# Reading an antibody interface on a Nocardia NTF2 family protein

The surface covered by this antibody Fv combined a helical stretch, a mixed patch of hydrophobic and acidic side chains, and a protruding turn. It belonged to a nuclear transport factor 2 family protein from Nocardia. Every structure and binding outcome here was computed, with no experimental measurement behind it.

Target: MNYGKAVTAAEAYLKAIDGDDPQRVVDLFADEFTWEDPVGSEPLSDKTVLHQRYASAAGGIRVIQSGPIRGSHGNAAAAPFEFELRLEALGGPKRVRVVNIFTVNDAGLITSMKAYWSPEDIQDI

Starting design: VH: QVQLVESGGGVVQPGRSLRLSCASSGFTDNPPDMHWVRQPPGKGLEWVAFILFFLDLKYYSDSVKGRFTISRDNSKNTVYLQMNSLRAEDTALYYCARPSGKYSEITGLYYWGQGTLVTVSS VL: EIVLTQSPSSLSASVQDRVTITCRASQVIDDRLAWFQQKPGKAPKLLIYAASTLQSGVPSRFRGSGSGTDFTLTISSLQPEDFATYYCQQNFSPELTFGGGTKVDIK

Structure prediction before any mutation:
């Protein structure tokens, strides 16, 4: 039973994306993982590609609200949160509301991240 | 050599579909966002679609919204433009274009392919 | 949609002339404007971004100016290789738009 490990991983993820070092995000993931953002897109399972994704947004993400992170029986946690996304390609800043589902291994490393959002969850600010 | 190569253009009848590809190679920086830009013969440049590299976030011009879909293949350095319900006014040379790789600074659309021609005629 | 109105739509000029092209945006876009050069059969070439920043490798005779809604591209001494069509383009929004173009022909 990994009650606290999935919640701890989710908290570490939110803190890491709020920073400017994509490696801090990647280091939270197990060697074998899936990353799906949003759910329905092609999953990633390559840490080099994952690093490139977070590097492209490094310094442009600010977590502005997090809901209570919920763990359960087993190795998963649900993390509702909102963040600002400030990237030159987007022009003005966006506010994104999302729920991430994290699954971890016995070491507390993320083996699956699934992000739930749609275009209606993206707002100009 | 840094290179963008479009492919998949051709002659099709109105109402049909066509899928364009934009293959990129030789880039040593983080993959940036990708745009499709078209140019009807003898006319000016018209932006078509955009995909953000960080997330699967997409934007479309009003003239193609609901008919065209931009997508990216995670296992390849390729961006696609699926064009459905094609119309005569979609006839154009289709370019893909991207910035020079800095995501935190505007550098404009520095890299362009040579384009792939789409002709929609009855 | 942010509309860019370019003027003139065409002009004729001689080598060594000073050429001025204007671009007006339908709303304030700060400095989020680029200028492109396009020759027949070629892809557009970026000249200027952020209204006034000259792209590496572009000759210094090209100059961009303006901010807000009114922008200008100036070629201080026109050269034979400068006969082309010029476009402005805004990136204030991810939904980019281009001006209608300005064709610069030899007189």
């Amino acid at each position: 039973m990994n009650y606290g490990k999935a919640v701890t991983a989710a908290e570490a993820y939110l803190k890491a994306i709020d920073g400017d070092d994509p490696q801090r995000v990647v280091d939270l993931f197990a060697d074998e993982f899936t990353w799906e953002d949003p759910v329905g897109s092609e999953p990633l399972s390559d840490k080099t590609v994952l690093h490139q994704r977070y590097a492209s947004a490094a310094g442009g993400i600010r977590v502005i609200q997090s809901g209570p992170i919920r763990g359960s029986h087993g190795n998963a946690a649900a993390a509702p949160f909102e963040f600002e996304l400030r990237l030159e390609a987007l022009g003005g800043p966006k506010r994104v509301r999302v729920v991430n589902i994290f699954t971890v291994n016995d070491a507390g490393l993320i083996t699956s991240m699934k992000a739930y959002w749609s275009p209606e969850d993206i707002q100009d600010i | 050599q840094v290179q963008l190569v479009e492919s998949g253009g051709g002659v099709v009848q109105p109402g049909r579909s066509l899928r364009l590809s934009c293959a990129s190679s030789g880039f040593t920086d983080n993959p940036p966002d990708m745009h499709w830009v078209r140019q009807p013969p003898g006319k000016g440049l018209e932006w078509v679609a955009f995909i953000l590299f960080f997330l699967d976030l997409k934007y479309y011009s009003d003239s193609v919204k609901g008919r065209f879909t931009i997508s990216r293949d995670n296992s390849k350095n390729t961006v696609y433009l699926q064009m459905n319900s094609l119309r005569a006014e979609d006839t154009a040379l289709y370019y893909c274009a991207r910035p020079s790789g800095k995501y935190s600074e505007i550098t404009g659309l520095y890299y362009w392919g040579q384009g792939t021609l789409v002709t929609v005629s009855s | 949609e942010i509309v860019l109105t370019q003027s003139p739509s065409s002009l004729s000029a001689s080598v060594q002339d000073r050429v001025t092209i204007t671009c007006r945006a339908s709303q304030v876009i700060d400095d989020r404007l680029a200028w492109f050069q396009q020759k027949p059969g070629k892809a557009p070439k970026l000249l200027i971004y952020a209204a006034s920043t000259l792209q590496s490798g572009v000759p210094s005779r090209f100059r961009g100016s303006g901010s807000g809604t009114d922008f200008t591209l100036t070629i201080s001494s026109l050269q034979p290789e400068d006969f082309a069509t010029y476009y402005c383009q805004q990136n204030f929004s991810p939904e980019l738009t281009f001006g209608g173009g300005t064709k610069v022909d030899i007189k």

Binder residues carry VH or VL and are numbered sequentially along each chain; unprefixed residues belong to the target. Each variant was compared with the template, the best design up to that point.

## VH F50P, VH L55R and VH Y59V

In CDR-H2, VH F50 lay against A89, VH L55 against D37 and W117, and VH Y59 grazed L90 and K94. Replacing all three was expected to hurt greatly. No reliable pose emerged, so contacts could not explain the result, although proline may have distorted the strand supporting the loop.

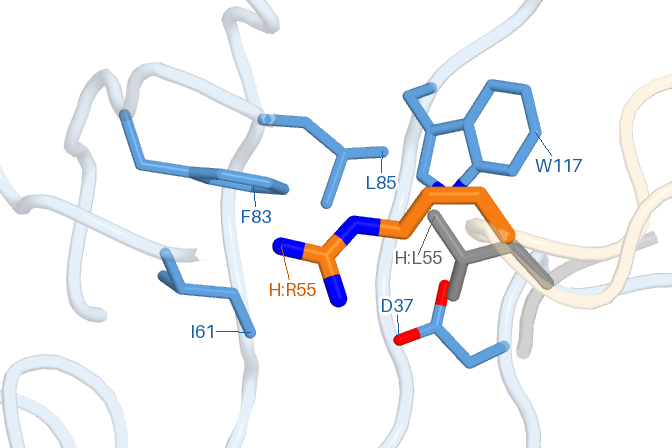
VH L55R is overlaid on the template's pose near D37 and W117, with the old side chain gray, the new orange and target residues blue. Here and below, any dashes link polar atoms that lie close in one sampled model; the text counts only contacts that most of the models share.

## VH D56R and VH I106K

VH D56 rested on S41, and VH I106, in CDR-H3, on E88. This variant scored below the template. The arginine kept S41 and hydrogen-bonded to the E42 backbone but approached R53, while the lysine found no stable partner. Repulsion between the arginines may have contributed.

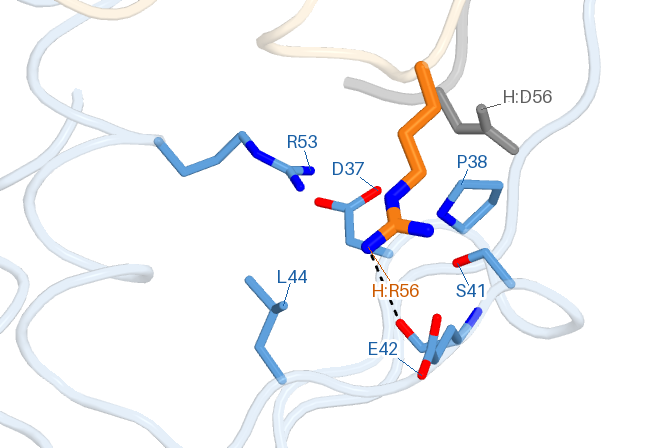
VH D56R is shown with S41, E42 and R53.

## VH N30P and VL R32Y

VH N30, in CDR-H1, brushed Q52, A55 and S56; VL R32, in CDR-L1, formed a salt bridge with E88. Together the replacements were expected to help, and both entered the template.

The proline settled on S56 and the tyrosine on G91 and G92, while VH F50 gained L90 and VH P99 gained E88. Glycines leave their backbone exposed, which may have suited a flat ring well enough to offset the lost salt bridge.

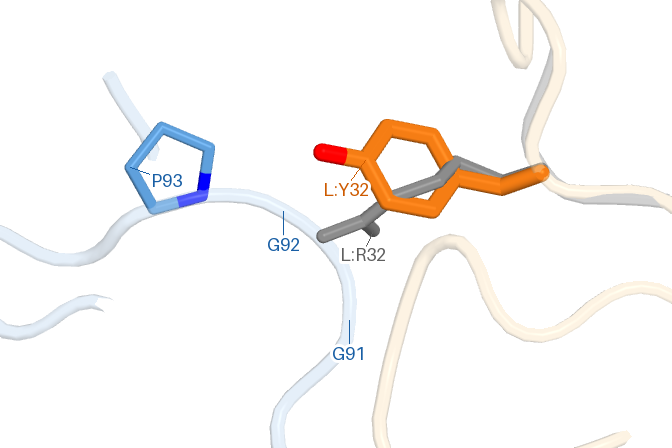
VL R32Y appears beside G91 and G92, with the old binder overlaid on the new pose.

## VH P30L, VH P99E and VL Y32F

VH P30 contacted S56, VH P99 in CDR-H3 contacted E88, and VL Y32 covered G91 and G92. The combination scored below the template. The leucine had no lasting contact, the phenylalanine kept only G91, and the glutamate skimmed E88 and A89. Placing an acid beside E88 was a plausible cost.

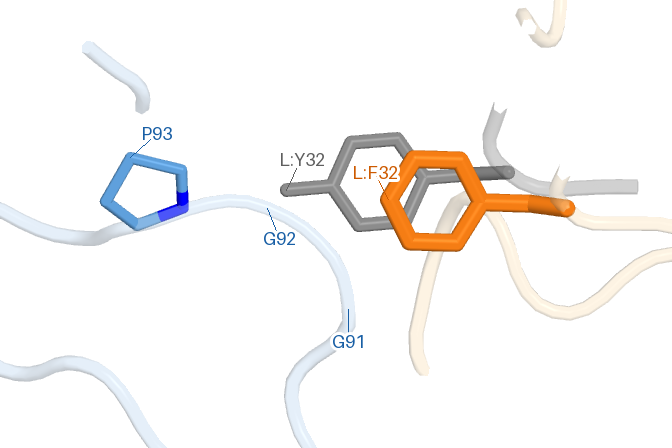
VL Y32F is shown against G91, G92 and P93.

## VH Y103V, VH I106L and VL F92R

In CDR-H3, VH Y103 now only grazed A55 and A58, and VH I106 grazed E88. VL F92, in CDR-L3, shared a backbone hydrogen bond with G92. The variant scored above the template, and all three replacements were carried forward.

Both new VH residues made only light contact. VL R92 kept the G92 bond, reached D124, and hydrogen-bonded to K94 and the I125 backbone. VL S93 gained bonds to K94 and D124, and VH D56 a backbone bond to D37. Arginine seemed suited to the target's acidic C-terminus, but its share of the gain was not isolated.

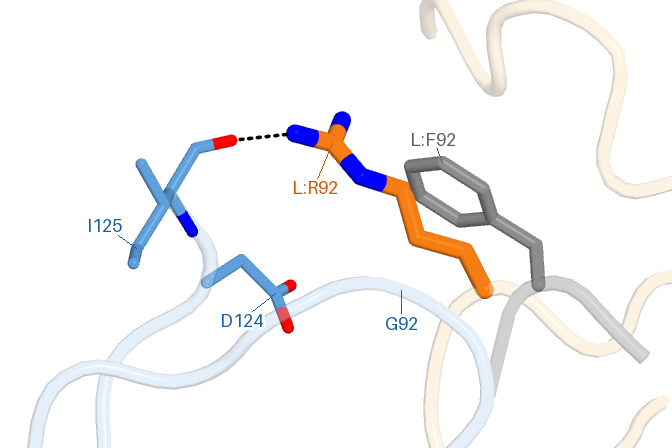
VL F92R is shown with G92, D124 and I125.

## VH L55E and VL Y32L

VH L55 nestled against W35, D37 and W117, while VL Y32 lay over the glycine pair. These replacements were expected to hurt severely. The pose shifted, with the glutamate bonding to W117 but sitting near D37, and the leucine moving to A89. Acid repulsion and loss of the flat ring were both plausible causes.

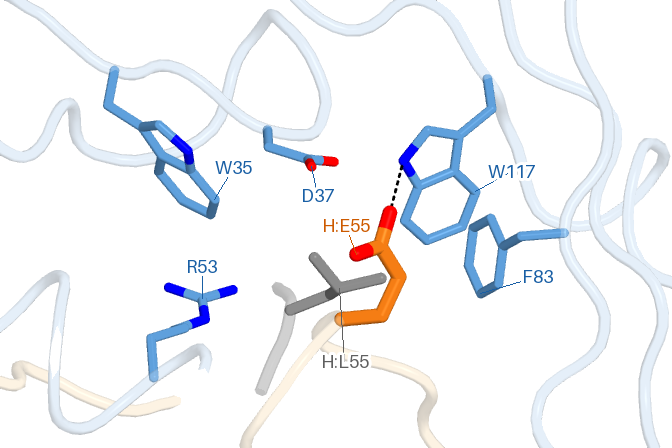
VH L55E is shown among W35, D37, F83 and W117.

## VH P99G, VH L106I and VL R92M

VH P99 touched E88 and A89, VH L106 brushed E88 and G91, and VL R92 engaged G92, K94, D124 and I125. The variant scored about level with the template, which was retained.

The glycine lost steady contact, the isoleucine grazed E88, and the methionine kept only the G92 bond. VL S93 also lost its bonds. This polar network therefore seemed dispensable, unless the other replacements compensated.

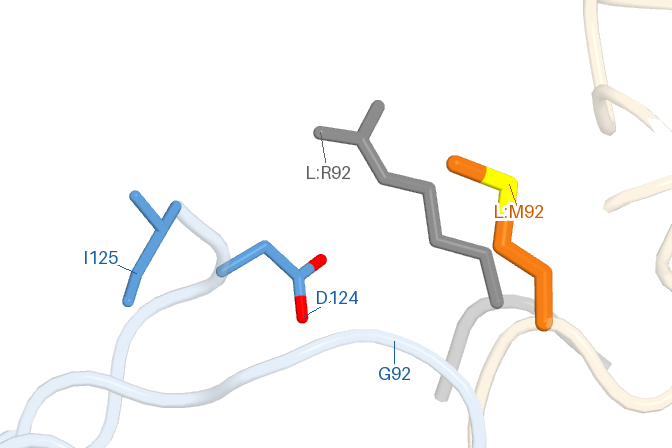
VL R92M is shown near G92, D124 and I125.

## VH H35F and VL Y32H

VH H35, in CDR-H1, scarcely reached A89, and VL Y32 covered G91 and G92. The pair scored far below the template. In a shifted pose, the phenylalanine met L90 and the histidine only brushed E88, while VH D33, VH F50 and VH L52 lost contacts with A89 or L90. Either replacement could have unseated this turn.

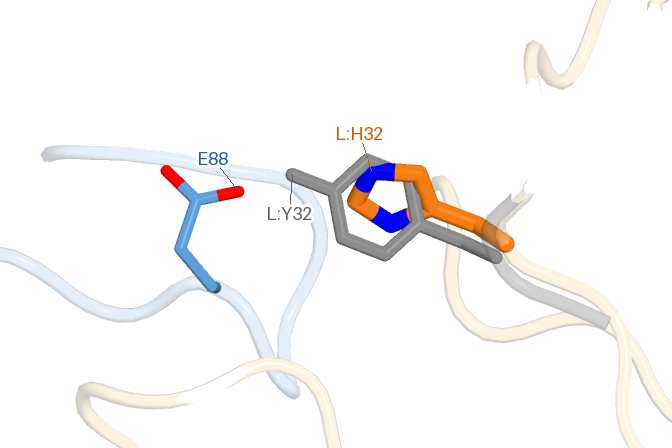
VL Y32H appears near E88, with the old binder overlaid on the new pose.

## VH H35W, VH L57F and VL S93A

VH H35 lay just within reach of A89, VH L57 leaned on W117 and I122, and VL S93 bonded to K94 and D124. Changing them together was expected to hurt.

The tryptophan pressed on A89 and the phenylalanine added L85 and L90, but the alanine could not keep the serine's bonds, and the VH D56 bond to D37 disappeared. The larger rings may have crowded the interface.

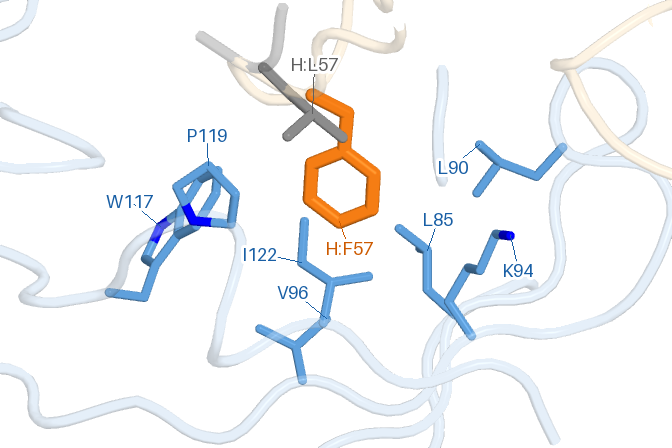
VH L57F is shown with L85, L90, W117 and I122.

## VH F54V and VL N91R

VH F54, in CDR-H2, filled a pocket formed by R53, Y54, A57, I61, L85 and L87. VL N91, in CDR-L3, skimmed G91 and G92. The variant fell far below the template. The pose moved, and both new residues made only glancing contacts. Valine was probably too short for the pocket, though the arginine may also have interfered.

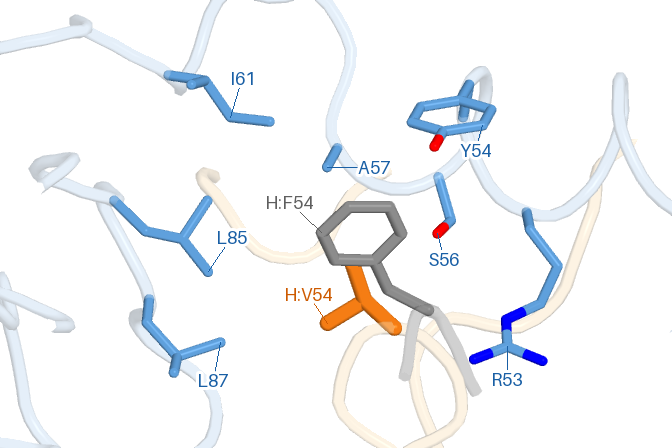
VH F54V is shown among R53, Y54, A57, I61, L85 and L87.

## VH L52M and VH L106H

VH L52, in CDR-H2, rested on L87 and L90; VH L106 lightly touched E88 and G91. Little change was expected from this pair, and the template stayed. Methionine preserved both leucine contacts and histidine grazed E88, suggesting that either flexible hydrophobic side chain could serve at VH 52.

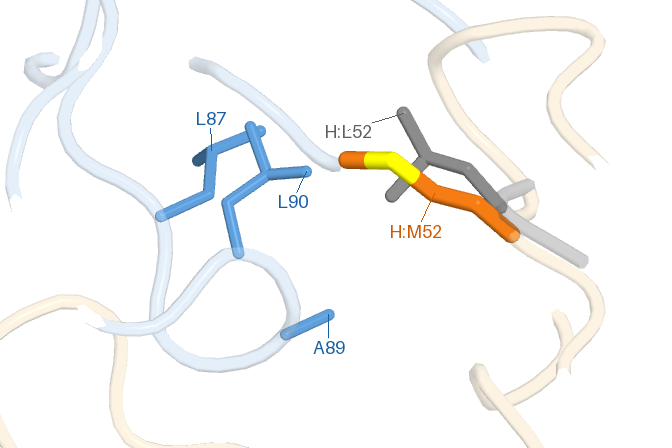
VH L52M is shown beside L87, A89 and L90.

## VH F50I and VH Y59W

VH F50 spanned A89 and L90, while VH Y59 brushed P119 and I122. These replacements were expected to hurt badly. Isoleucine kept only A89 and tryptophan met L90, while VH L55 and VH D56 lost contacts with D37. Reshaping both flanks of CDR-H2 may have displaced its tip.

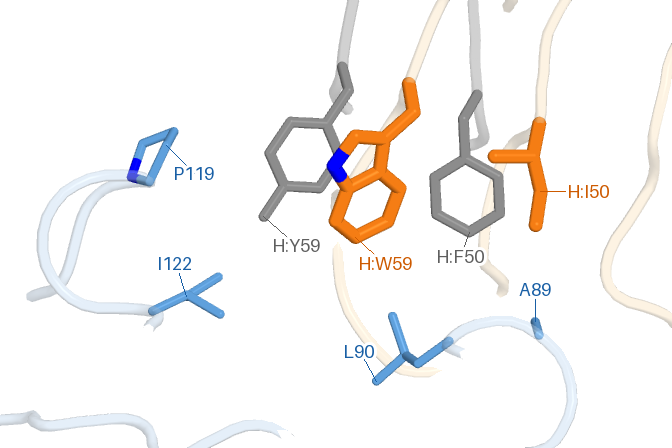
VH F50I and VH Y59W are shown with A89, L90, P119 and I122.

## VH D56F and VH V103D

VH D56 touched S41 and bonded backbone to backbone with D37; VH V103 grazed E88. The result scored below the template. Phenylalanine kept S41 without the backbone bond, and the new aspartate had no steady partner. A bulky ring may have fitted poorly here, and an acid near E88 may have added to the cost.

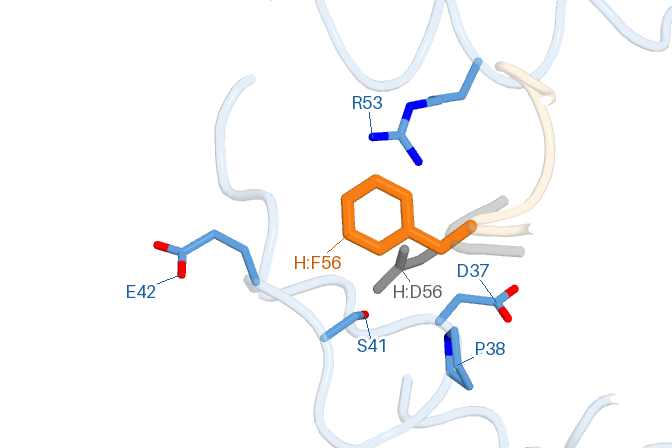
VH D56F is shown near D37, S41 and R53.

## VH P30L and VL Y32F

VH P30 sat on S56, and VL Y32 on G91 and G92. This variant roughly matched the template and was not adopted. Leucine reached Q52, A55 and S56, and phenylalanine covered both glycines, so the tyrosine hydroxyl appeared unnecessary. The earlier loss with these replacements thus pointed toward VH P99E, although the template had since changed.

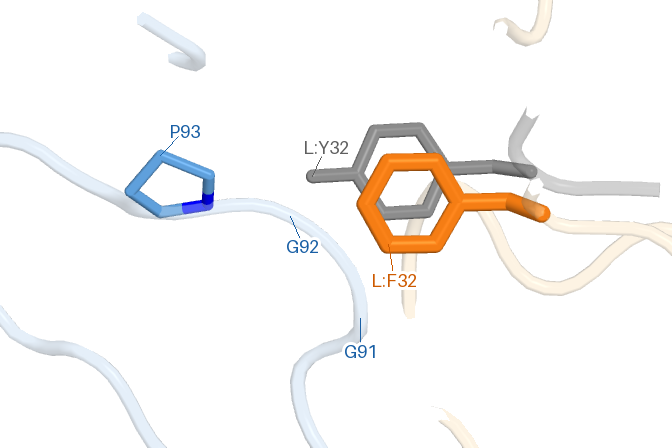
VL Y32F is shown over G91, G92 and P93.

## VH F54N and VL N91Y

VH F54 occupied its pocket between R53 and L87, and VL N91 lightly met the glycines. A large penalty was expected for this pair. Asparagine hydrogen-bonded to R53 and S56 but gave up the hydrophobic contacts, while tyrosine only grazed L90 and G91. Polar bonds apparently could not substitute for a filled pocket, though VL 91 had again changed too.

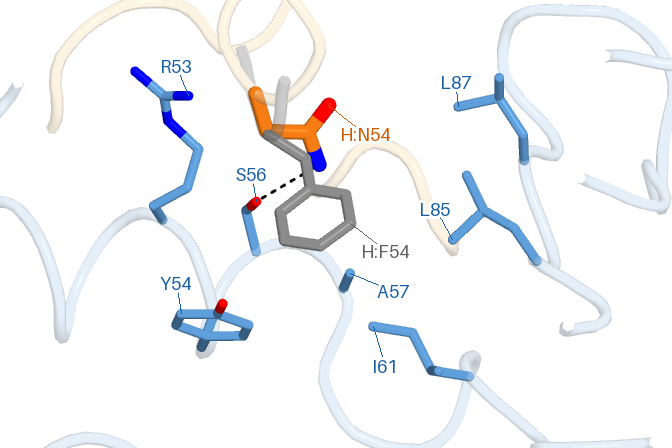
VH F54N is shown with R53, S56, I61 and L85.

## VH L55M and VH L106P

VH L55 contacted W35, D37 and W117, and VH L106 skimmed E88 and G91. The variant scored above the template, and both replacements were kept.

Methionine retained only W117, proline settled against G91, and VH F54 lost L85 and L87. These contacts did not readily explain the gain; proline may have steadied CDR-H3.

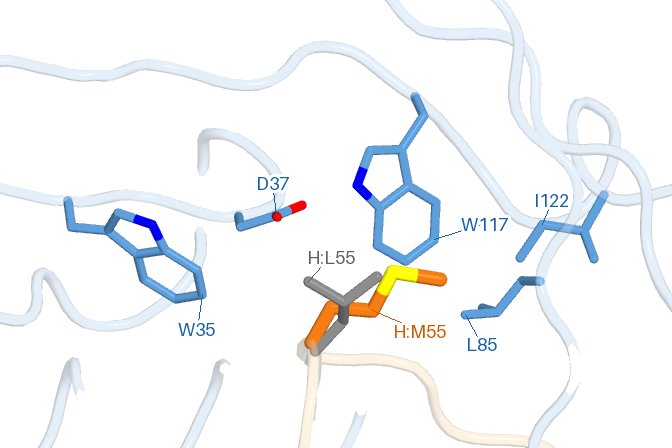
VH L55M is shown beside W35, D37 and W117.

## VH M55L and VH D56N

VH M55 lay on W117, while VH D56 touched S41 and bonded to the D37 backbone. Together these replacements were expected to hurt. Leucine kept W117, but asparagine lost the bond and merely brushed D37, S41, E42 and R53. The aspartate's charge may have helped position the loop near R53, although reverting VH 55 could also have mattered.

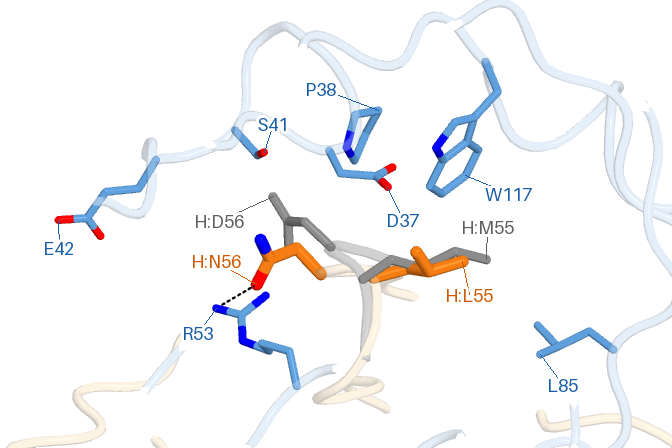
VH D56N and VH M55L are shown with D37, S41, R53 and W117.

## What the predictions favored on this target

The best design carried VH N30P, VH L55M, VH Y103V, VH I106P, VL R32Y and VL F92R. It scored far above the start, with a confidently modelled interface.

Final design: VH: QVQLVESGGGVVQPGRSLRLSCASSGFTDPPPDMHWVRQPPGKGLEWVAFILFFMDLKYYSDSVKGRFTISRDNSKNTVYLQMNSLRAEDTALYYCARPSGKVSEPTGLYYWGQGTLVTVSS VL: EIVLTQSPSSLSASVQDRVTITCRASQVIDDYLAWFQQKPGKAPKLLIYAASTLQSGVPSRFRGSGSGTDFTLTISSLQPEDFATYYCQQNRSPELTFGGGTKVDIK

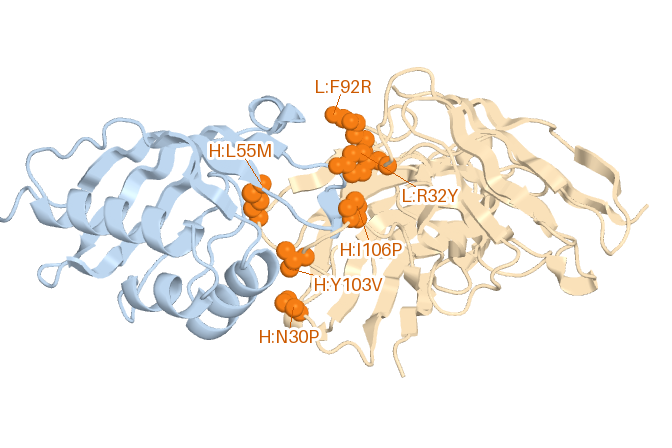
The final complex shows the target in pale blue, the binder in pale orange, and side chains differing from the start as orange spheres.

Because replacements came in groups, preferences at single positions remained inferences. The predictions favored a largely hydrophobic CDR-H2: aromatic VH F53 and VH F54 against the helix around R53, VH F50 and leucine or methionine at VH 52 against L87, A89 and L90, and VH M55 and VH L57 on W117. Aspartate was preferred at VH 56, beside D37 and S41.

Over G91 and G92 they favored tyrosine or phenylalanine at VL 32, with VH P106 alongside. E88 was held by hydrogen bonds from VH S100, VH G101, VH K102 and VH T107. VL R92 formed a salt bridge with D124, though methionine had been tolerated there.

The models argued against shrinking VH F54 or VH F50, charging VH 55, enlarging VH H35 or VL N91, and placing acids beside E88.